The binder covered a largely hydrophobic surface of a dirigent protein from Populus, where neighboring strands presented aromatic and aliphatic side chains between loops bearing serine, proline and asparagine. The binder was a 123-residue nanobody. All structures were computed, and the effects on binding inferred from them have not been tested by experiment.

Target sequence: MAQPLHHYVLPLLLLALSFKATSTSTHNSHGLKSLHFTLYQQEAINKTVYLIVKGVTGPDVSPSASPFGSLFVNQDLLTISPNSSSKVVGVAEGVAITSSLDGLTNIVMEKITLELKHYKGSVSVLGTAHNIEVFDLPVVGGTGDFMFVQGYIKPSLVTFENPNIVYKIEFHLYWPSYVANHFSHSDRSSTLNGV

Starting nanobody sequence: QVQLQESGGGLVQAGGSLRVSCAASGRNSSRYFMAWFRQAPGKEREFLAAMIRDDITGYGDSVRGRFTISRDYAKNSVDLQLDGLRPEDTAVYYCAASLSFFRLIANGEAAYWGQGTQVTVSS

Structure prediction before any mutation:
Amino acid sequence: MAQPLHHYVLPLLLLALSFKATSTSTHNSHGLKSLHFTLYQQEAINKTVYLIVKGVTGPDVSPSASPFGSLFVNQDLLTISPNSSSKVVGVAEGVAITSSLDGLTNIVMEKITLELKHYKGSVSVLGTAHNIEVFDLPVVGGTGDFMFVQGYIKPSLVTFENPNIVYKIEFHLYWPSYVANHFSHSDRSSTLNGV
Amino acid sequence: QVQLQESGGGLVQAGGSLRVSCAASGRNSSRYFMAWFRQAPGKEREFLAAMIRDDITGYGDSVRGRFTISRDYAKNSVDLQLDGLRPEDTAVYYCAASLSFFRLIANGEAAYWGQGTQVTVSS
Repeated sequence: MAQPLHHYVLPLLLLALSFKATSTSTHNSHGLKSLHFTLYQQEAINKTVYLIVKGVTGPDVSPSASPFGSLFVNQDLLTISPNSSSKVVGVAEGVAITSSLDGLTNIVMEKITLELKHYKGSVSVLGTAHNIEVFDLPVVGGTGDFMFVQGYIKPSLVTFENPNIVYKIEFHLYWPSYVANHFSHSDRSSTLNGV
Repeated sequence: QVQLQESGGGLVQAGGSLRVSCAASGRNSSRYFMAWFRQAPGKEREFLAAMIRDDITGYGDSVRGRFTISRDYAKNSVDLQLDGLRPEDTAVYYCAASLSFFRLIANGEAAYWGQGTQVTVSS
């Protein structure tokens, strides 16, 4: 019995959502600022992403998975559409290490530098990517216009045309209420469609 | 514990078409990423196509637009439709399975390989 592979990704990614970020930077009824948008990560096997440490092998380690302890490094451009020639608005720089003995999960750390129309700075994530299951990567902080940011990103695979891989990256960014009054009062709204 | 069996190779004239199939069997075979490669005499093994999901597939540059990877649920196989065949497509075609998509695509590293099926394209 064969199953379609719905959610398989390289160390970073998985399936899922398209959405144009129709939400703007808003203050909900509790004064929370949020920002939602989607970008596309352009990755090229053995050009922008490399396996630099092979993992371990042995009788108790899955021989066919990304072996336990495999280390990947990447520096990928972010574009406003899946088309690799569309406008570049950021760079994702990261590492992933296969952290489960069955080879299916990876700890990911990534800094995403962004130069959007109204926002410049970086967003950093630290979390777990699953080769098969859907996952989110928590935002652990940011710099510049993203100072004190929280939230998550949701990566998913869009296309693969060797050596090129395109991931959709949904950003779901939130600031704590204590931050809403210290930040940029001049910019209360942003949509990715205007990037 | 995964076994891969290719079938469907043969002799075909230039411009012709052929369909090769890869049946995967064994415990947990559905967890594996599947890909097709080929190797011509004296050449390194070349990536042709991979299927991540039924709706996400990718191709090597030399075959994009001519080859199509798909799943055949009736046969429990991952198939590669070879269209517009040229004499330089003559090779042994191999099916491969891995739990690591990156290693499979980037390095041609797989836990399991089929024995291969010969495709010969005459001019």

Residues are numbered sequentially along each chain rather than by an antibody scheme. In the starting model, CDR3 supplied most of the interface. Its Phe102 lay against target Ile45, Val49, Tyr50, Leu51 and Phe72, its Phe101 and Ile105 met target Phe160, and its Ser98 and Leu99 hydrogen-bonded to the backbone of target Ser64. From CDR2, Ile52 and Ile56 covered target Leu157. Each mutant was compared with its parent, the best design up to that point.

## Mutant 1

S30K/R31L/F102Y/R103K was predicted to weaken binding, and the starting design remained the parent. In CDR1, Ser30 had made no stable contact and Arg31 had only grazed target Leu104 and Ile132. In CDR3, Phe102 had occupied the hydrophobic patch around target Phe72, while Arg103 had rested on target Leu51 and Pro67 and hydrogen-bonded to Ser70. The mutant could not be placed reliably. A tyrosine hydroxyl may suit such a nonpolar patch poorly, and lysine has fewer hydrogen-bond donors than arginine, but no mutation was isolated.

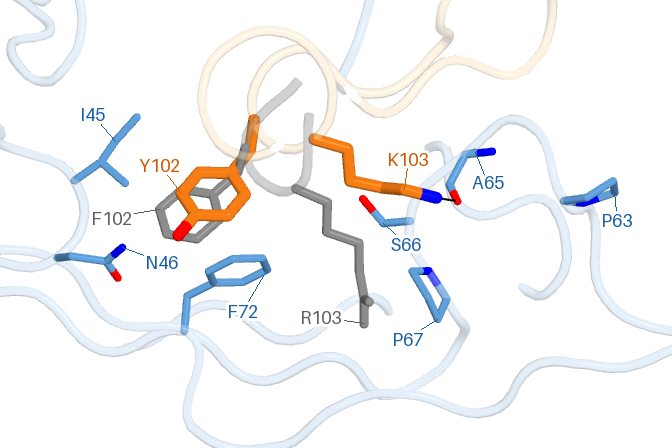
F102Y and R103K near target Ile45, Pro67 and Phe72, with old side chains in gray, new ones in orange and target residues in blue. These views use one predicted model apiece and draw its polar contacts as dashes; the text counts only contacts that most of the models share.

## Mutant 2

F101P was predicted to impair binding severely and was discarded. Binder Phe101 had packed against target Phe160, whereas the proline mutant had no dependable binding pose. Proline removes a backbone NH and restricts the chain, so it may have distorted CDR3 immediately beside Phe102.

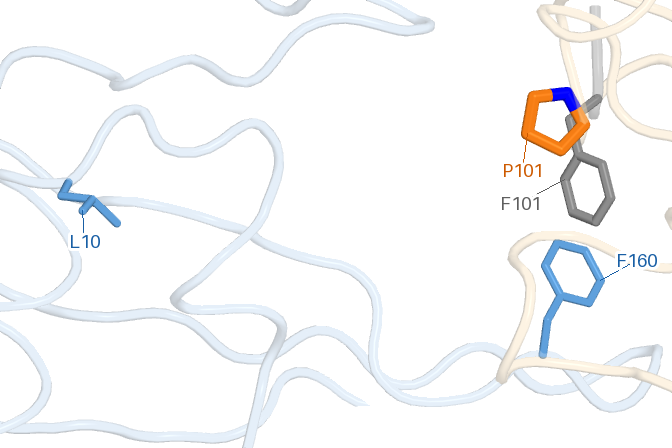
F101P with target Leu10 and Phe160.

## Mutant 3

T57I/G58Y/S98G/Y112H was predicted to be strongly deleterious, so the parent was retained. Thr57 and Gly58 of CDR2 had lain at the edge of target Phe160. In CDR3, Ser98 had hydrogen-bonded to the target Ser64 backbone, and Tyr112 had lacked a consistent partner. The mutant's orientation was uncertain. Crowding near target Phe160 and loss of the serine hydroxyl were both plausible causes.

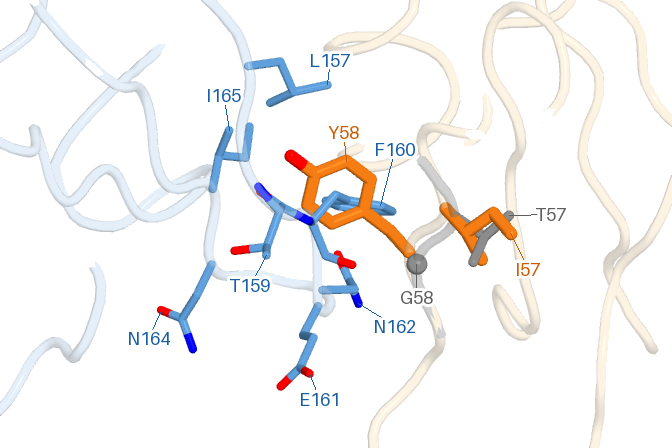
G58Y and T57I, overlaid on the parent's pose, near target Thr159, Phe160, Glu161 and Asn162.

## Mutant 4

A50Y was predicted to weaken binding greatly and was also dropped. Ala50 of CDR2 had only brushed target Phe160, and no convincing complex emerged with tyrosine. The light contact probably did not indicate spare room: a large ring here could obstruct the target phenylalanine or displace neighboring binder residues.

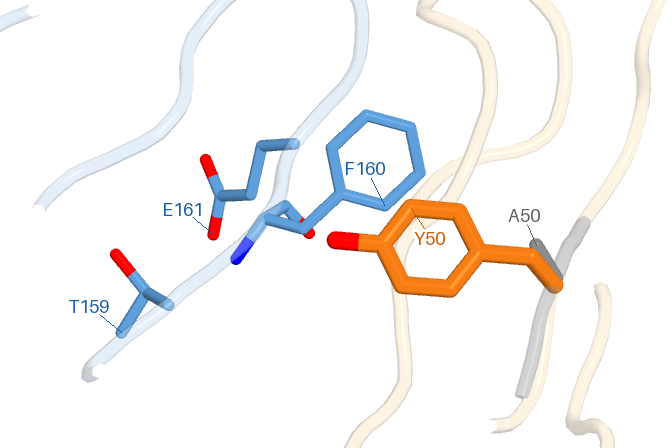
A50Y, overlaid on the parent's pose, with target Thr159, Phe160 and Glu161.

## Mutant 5

T57I alone was predicted to impair binding, leaving the parent unchanged. Binder Thr57 had made only marginal contact with target Phe160, and the isoleucine mutant gave no reliable pose. This mutation was thus unfavorable without its companions from mutant 3, although the contacts did not reveal why.

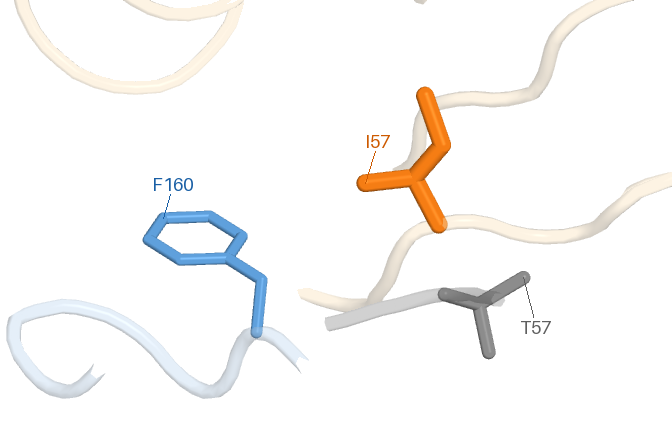
T57I beside target Phe160.

## Mutant 6

F33L/I56M/G58L/F102L was predicted to weaken binding substantially and was not kept. Phe33 of CDR1 had grazed target Asn131. In CDR2, Ile56 had covered target Leu157 and Gly58 had bordered Phe160, while Phe102 of CDR3 had spanned the patch around target Phe72. No trustworthy pose was obtained. Leucine might cover that patch less fully than a ring, or crowd the space beside the former glycine, but these effects could not be separated.

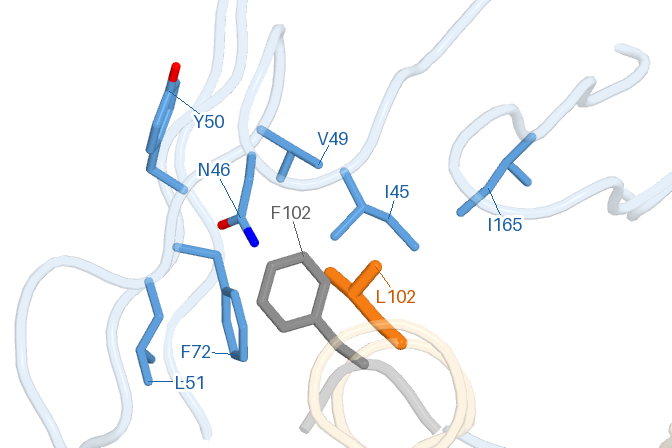
F102L among target Ile45, Val49, Tyr50, Leu51 and Phe72.

## Mutant 7

S30P was predicted to be neutral and was not carried forward. Neither serine nor proline at this CDR1 position held a steady contact with the target, which probably explained the tolerance. Elsewhere, binder Ser100 lost its packing on target Ser66 with little apparent cost.

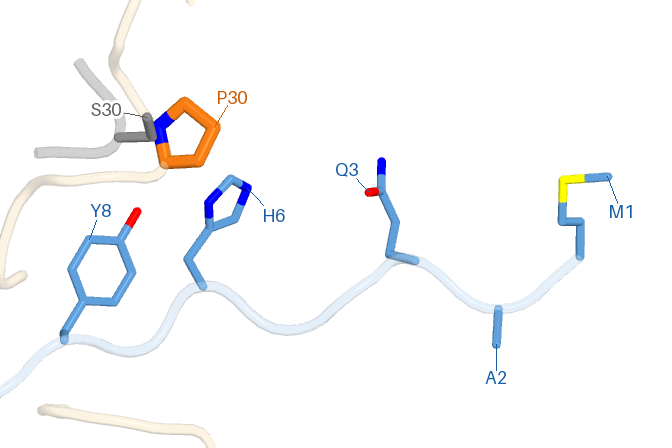
S30P with target Met1, Gln3, His6 and Tyr8.

## Mutant 8

R53Q was predicted to leave binding essentially unchanged, and the parent stood. Arg53 of CDR2 had lacked a stable partner, whereas glutamine lay against His6 near the target's N-terminus. The binder shifted, and its Ser100 left target Ser66. Neither the positive charge nor the new peripheral contact appeared to matter much.

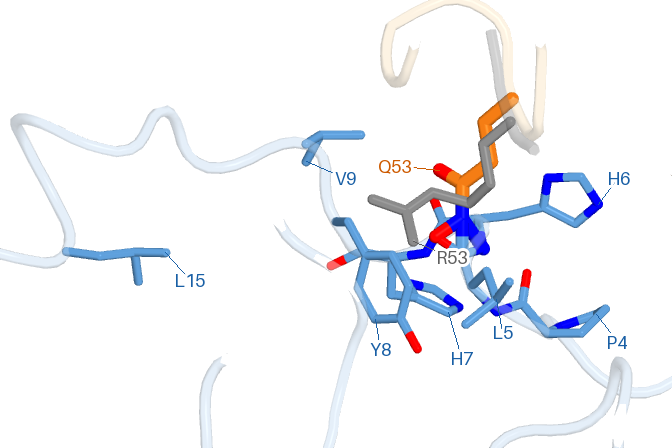
R53Q near target Leu5, His6, His7 and Tyr8.

## Mutant 9

F101L was predicted to strengthen binding, and this mutant became the parent. Where binder Phe101 had packed on target Phe160, leucine touched Leu157 and Phe160 only lightly. The binder repositioned, bringing its Ile52 onto target Phe160 and its Ile105 onto target Asn162. Binder Ser100 lost contact with target Ser66, and the salt bridge from binder Glu109 to target Lys54 disappeared. The smaller side chain may have let its neighbors settle closer while preserving, unlike proline, an ordinary backbone.

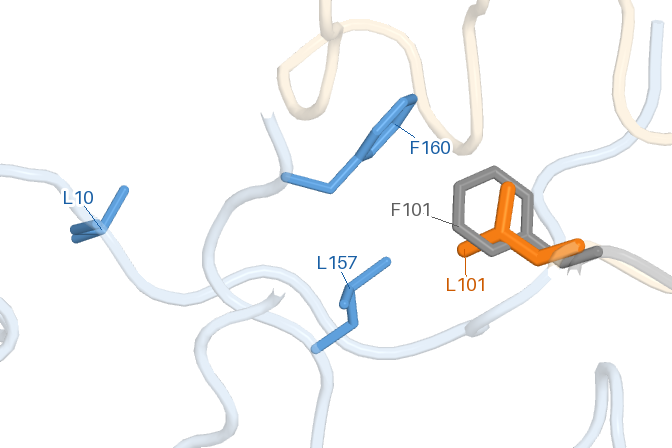
F101L with target Leu10, Leu157 and Phe160.

## Mutant 10

D54R was predicted to be highly deleterious and was rejected. Asp54 of CDR2 had made no persistent target contact, yet the arginine mutant could not be positioned with confidence. The contacts offered no explanation, though the charge reversal might have disturbed the loop itself.

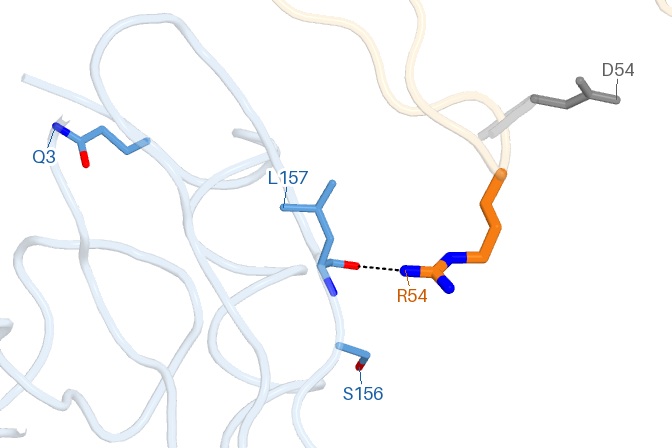
D54R near target Gln3, Ser156 and Leu157.

## Mutant 11

I105L was predicted to improve binding and joined F101L in the parent. At this CDR3 position, both isomers packed against target Ile45, Phe160 and Asn162, but in the mutant binder Leu101 also reached target Ile165. Moving the side-chain branch farther from the backbone probably gave a better fit without adding volume.

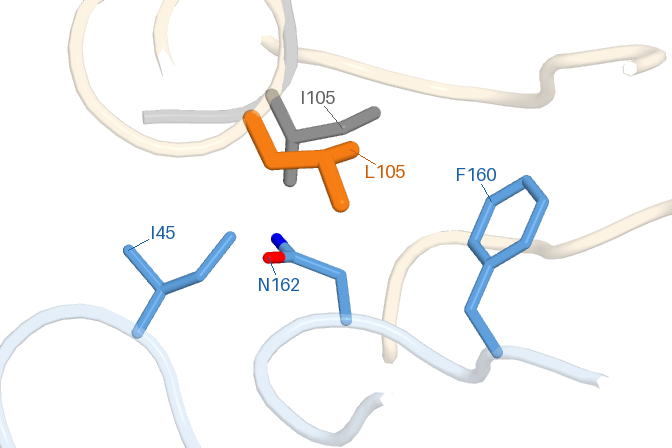
I105L among target Ile45, Phe160 and Asn162.

## Mutant 12

L105V was predicted to weaken binding, so leucine was retained. Valine kept the same target partners, Ile45, Phe160 and Asn162, and framework Phe47 gained contact with target Phe160. However, binder Ile56 lost target Phe160, and binder Leu101 lost target Ile165. Valine, shorter than leucine and β-branched like isoleucine, seemed to support the surrounding packing less well.

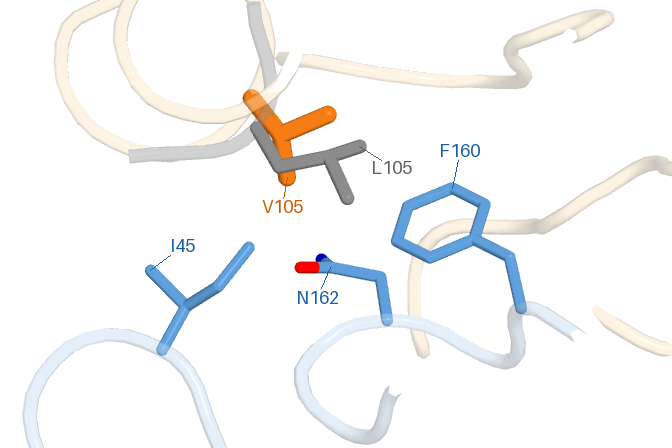
L105V among target Ile45, Phe160 and Asn162.

## Mutant 13

I52T/R53N/I56V/E109D was predicted to be beneficial, and all four mutations entered the parent. In CDR2, Thr52 only skimmed target Leu157 and Phe160, against which Ile52 had packed, while Val56 preserved the contacts of Ile56 with both. Arg53, which by then hydrogen-bonded to the backbone of target Ile132, gave way to an asparagine that packed on that residue. Position 109 in CDR3 had no steady contact before or after.

The binder also lost a salt bridge from its Arg31 to target Glu133, a hydrogen bond from its Ser100 to target Ser66, and the packing of its Leu101 on target Ile165. The contacts therefore did not explain the gain. A more compact CDR2 may have fitted better, but no single mutation could be credited.

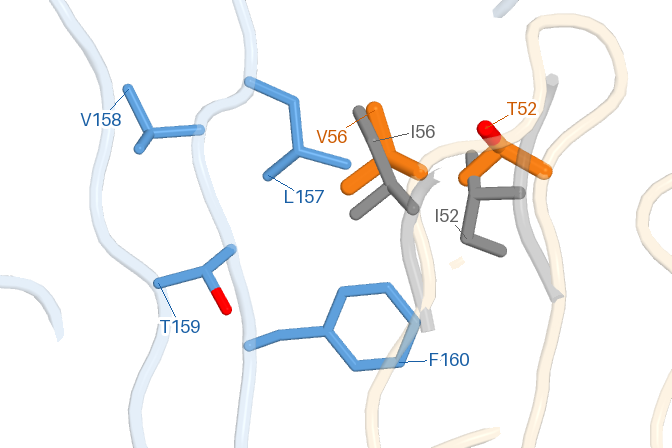
I56V and I52T along target Leu157, Val158, Thr159 and Phe160.

## Mutant 14

T57V/L99W/S100Q/F102M was predicted to impair binding sharply and was set aside. Binder Thr57 had grazed target Thr159 and Phe160, and valine grazed only the latter. In CDR3, Trp99 kept Leu99's packing on target Ser64, Leu104 and Ile132 and its hydrogen bond to Asn131, but lost Ala65 and the backbone pairing with Ser64. Binder Gln100 met target Ser66 and Phe72, whereas Ser100 had met Ala65. Binder Met102 retained target Val49 and Phe72 but gave up Ile45 and Leu51.

The pose moved, restoring the salt bridge between binder Arg31 and target Glu133 but breaking the hydrogen bond from binder Arg103 to the target Pro63 backbone. Together, the mutations probably loosened the hold of CDR3 on both the loop and the hydrophobic patch.

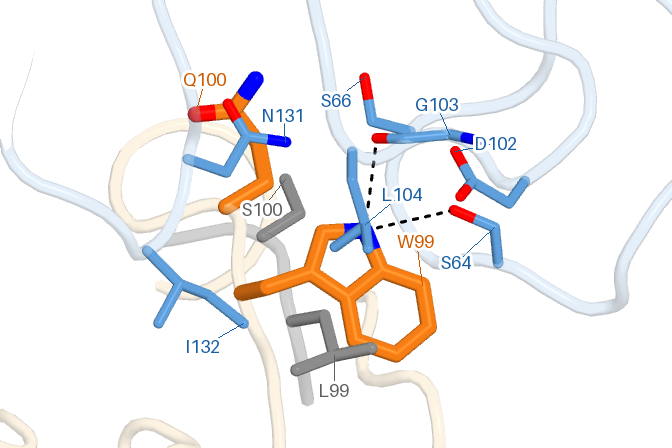
L99W and S100Q near target Ser64, Ser66, Leu104, Asn131 and Ile132.

## Mutant 15

L105F was predicted to be deleterious, and the parent was kept. Like leucine in this parent, phenylalanine packed on target Ile45, Phe160, Asn162 and Ile165 and formed a backbone hydrogen bond to Asn162. Binder Asn53, however, lost target Ile132. The larger ring may have subtly altered how the binder sat, consistent with leucine fitting this site better than isoleucine, valine or phenylalanine.

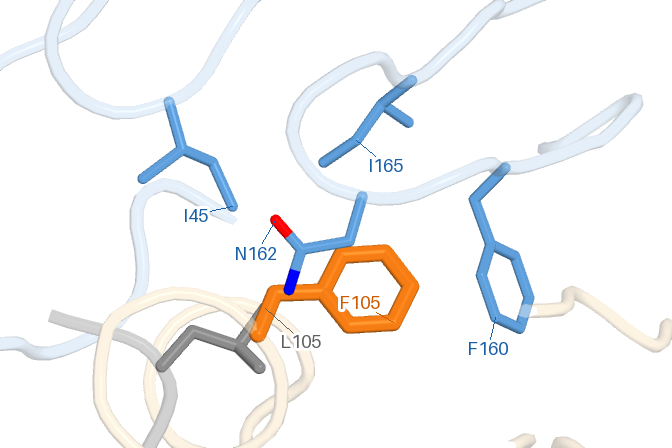
L105F among target Ile45, Phe160, Asn162 and Ile165.

## Final design and interface preferences

The best design was mutant 13, carrying I52T/R53N/I56V/F101L/I105L/E109D. It had a confidently modeled interface and was predicted to bind far better than the starting nanobody.

Final nanobody sequence: QVQLQESGGGLVQAGGSLRVSCAASGRNSSRYFMAWFRQAPGKEREFLAAMTNDDVTGYGDSVRGRFTISRDYAKNSVDLQLDGLRPEDTAVYYCAASLSLFRLLANGDAAYWGQGTQVTVSS

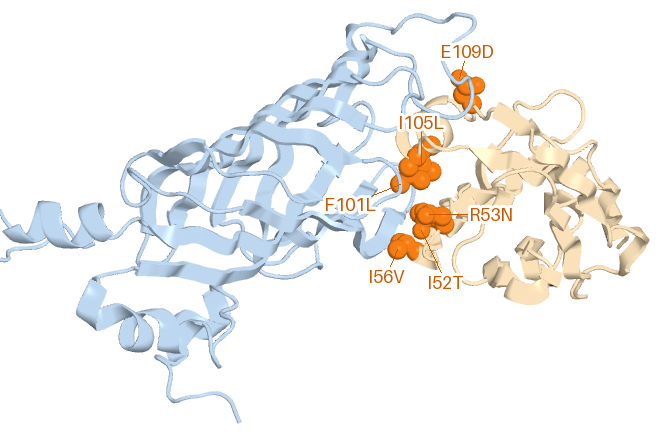
The final complex, with the target in pale blue, the binder in pale orange and side chains that differ from the start as orange spheres.

The predictions favored closely fitted, moderately sized side chains around target Leu157 and Phe160: leucine at binder positions 101 and 105, alanine at 50 and, as part of a combined change, Thr52, Asn53 and Val56. Binder Phe102 covered target Ile45, Val49, Leu51 and Phe72. Every mutant replacing it fared worse, although each carried other mutations. Binder Ser98, Leu99 and Arg103 held the target's Pro63–Pro67 loop through backbone-directed hydrogen bonds, while binder Tyr59 and Leu105 bonded through their backbones to target Asn162.

The salt bridges to target Lys54 and Glu133 appeared dispensable, and binder Asp61 remained near the like charge of target Glu161, a pairing that no mutant probed. The models argued against proline at binder position 101, tyrosine at 50, isoleucine at 57, arginine at 54, and either valine or phenylalanine at 105.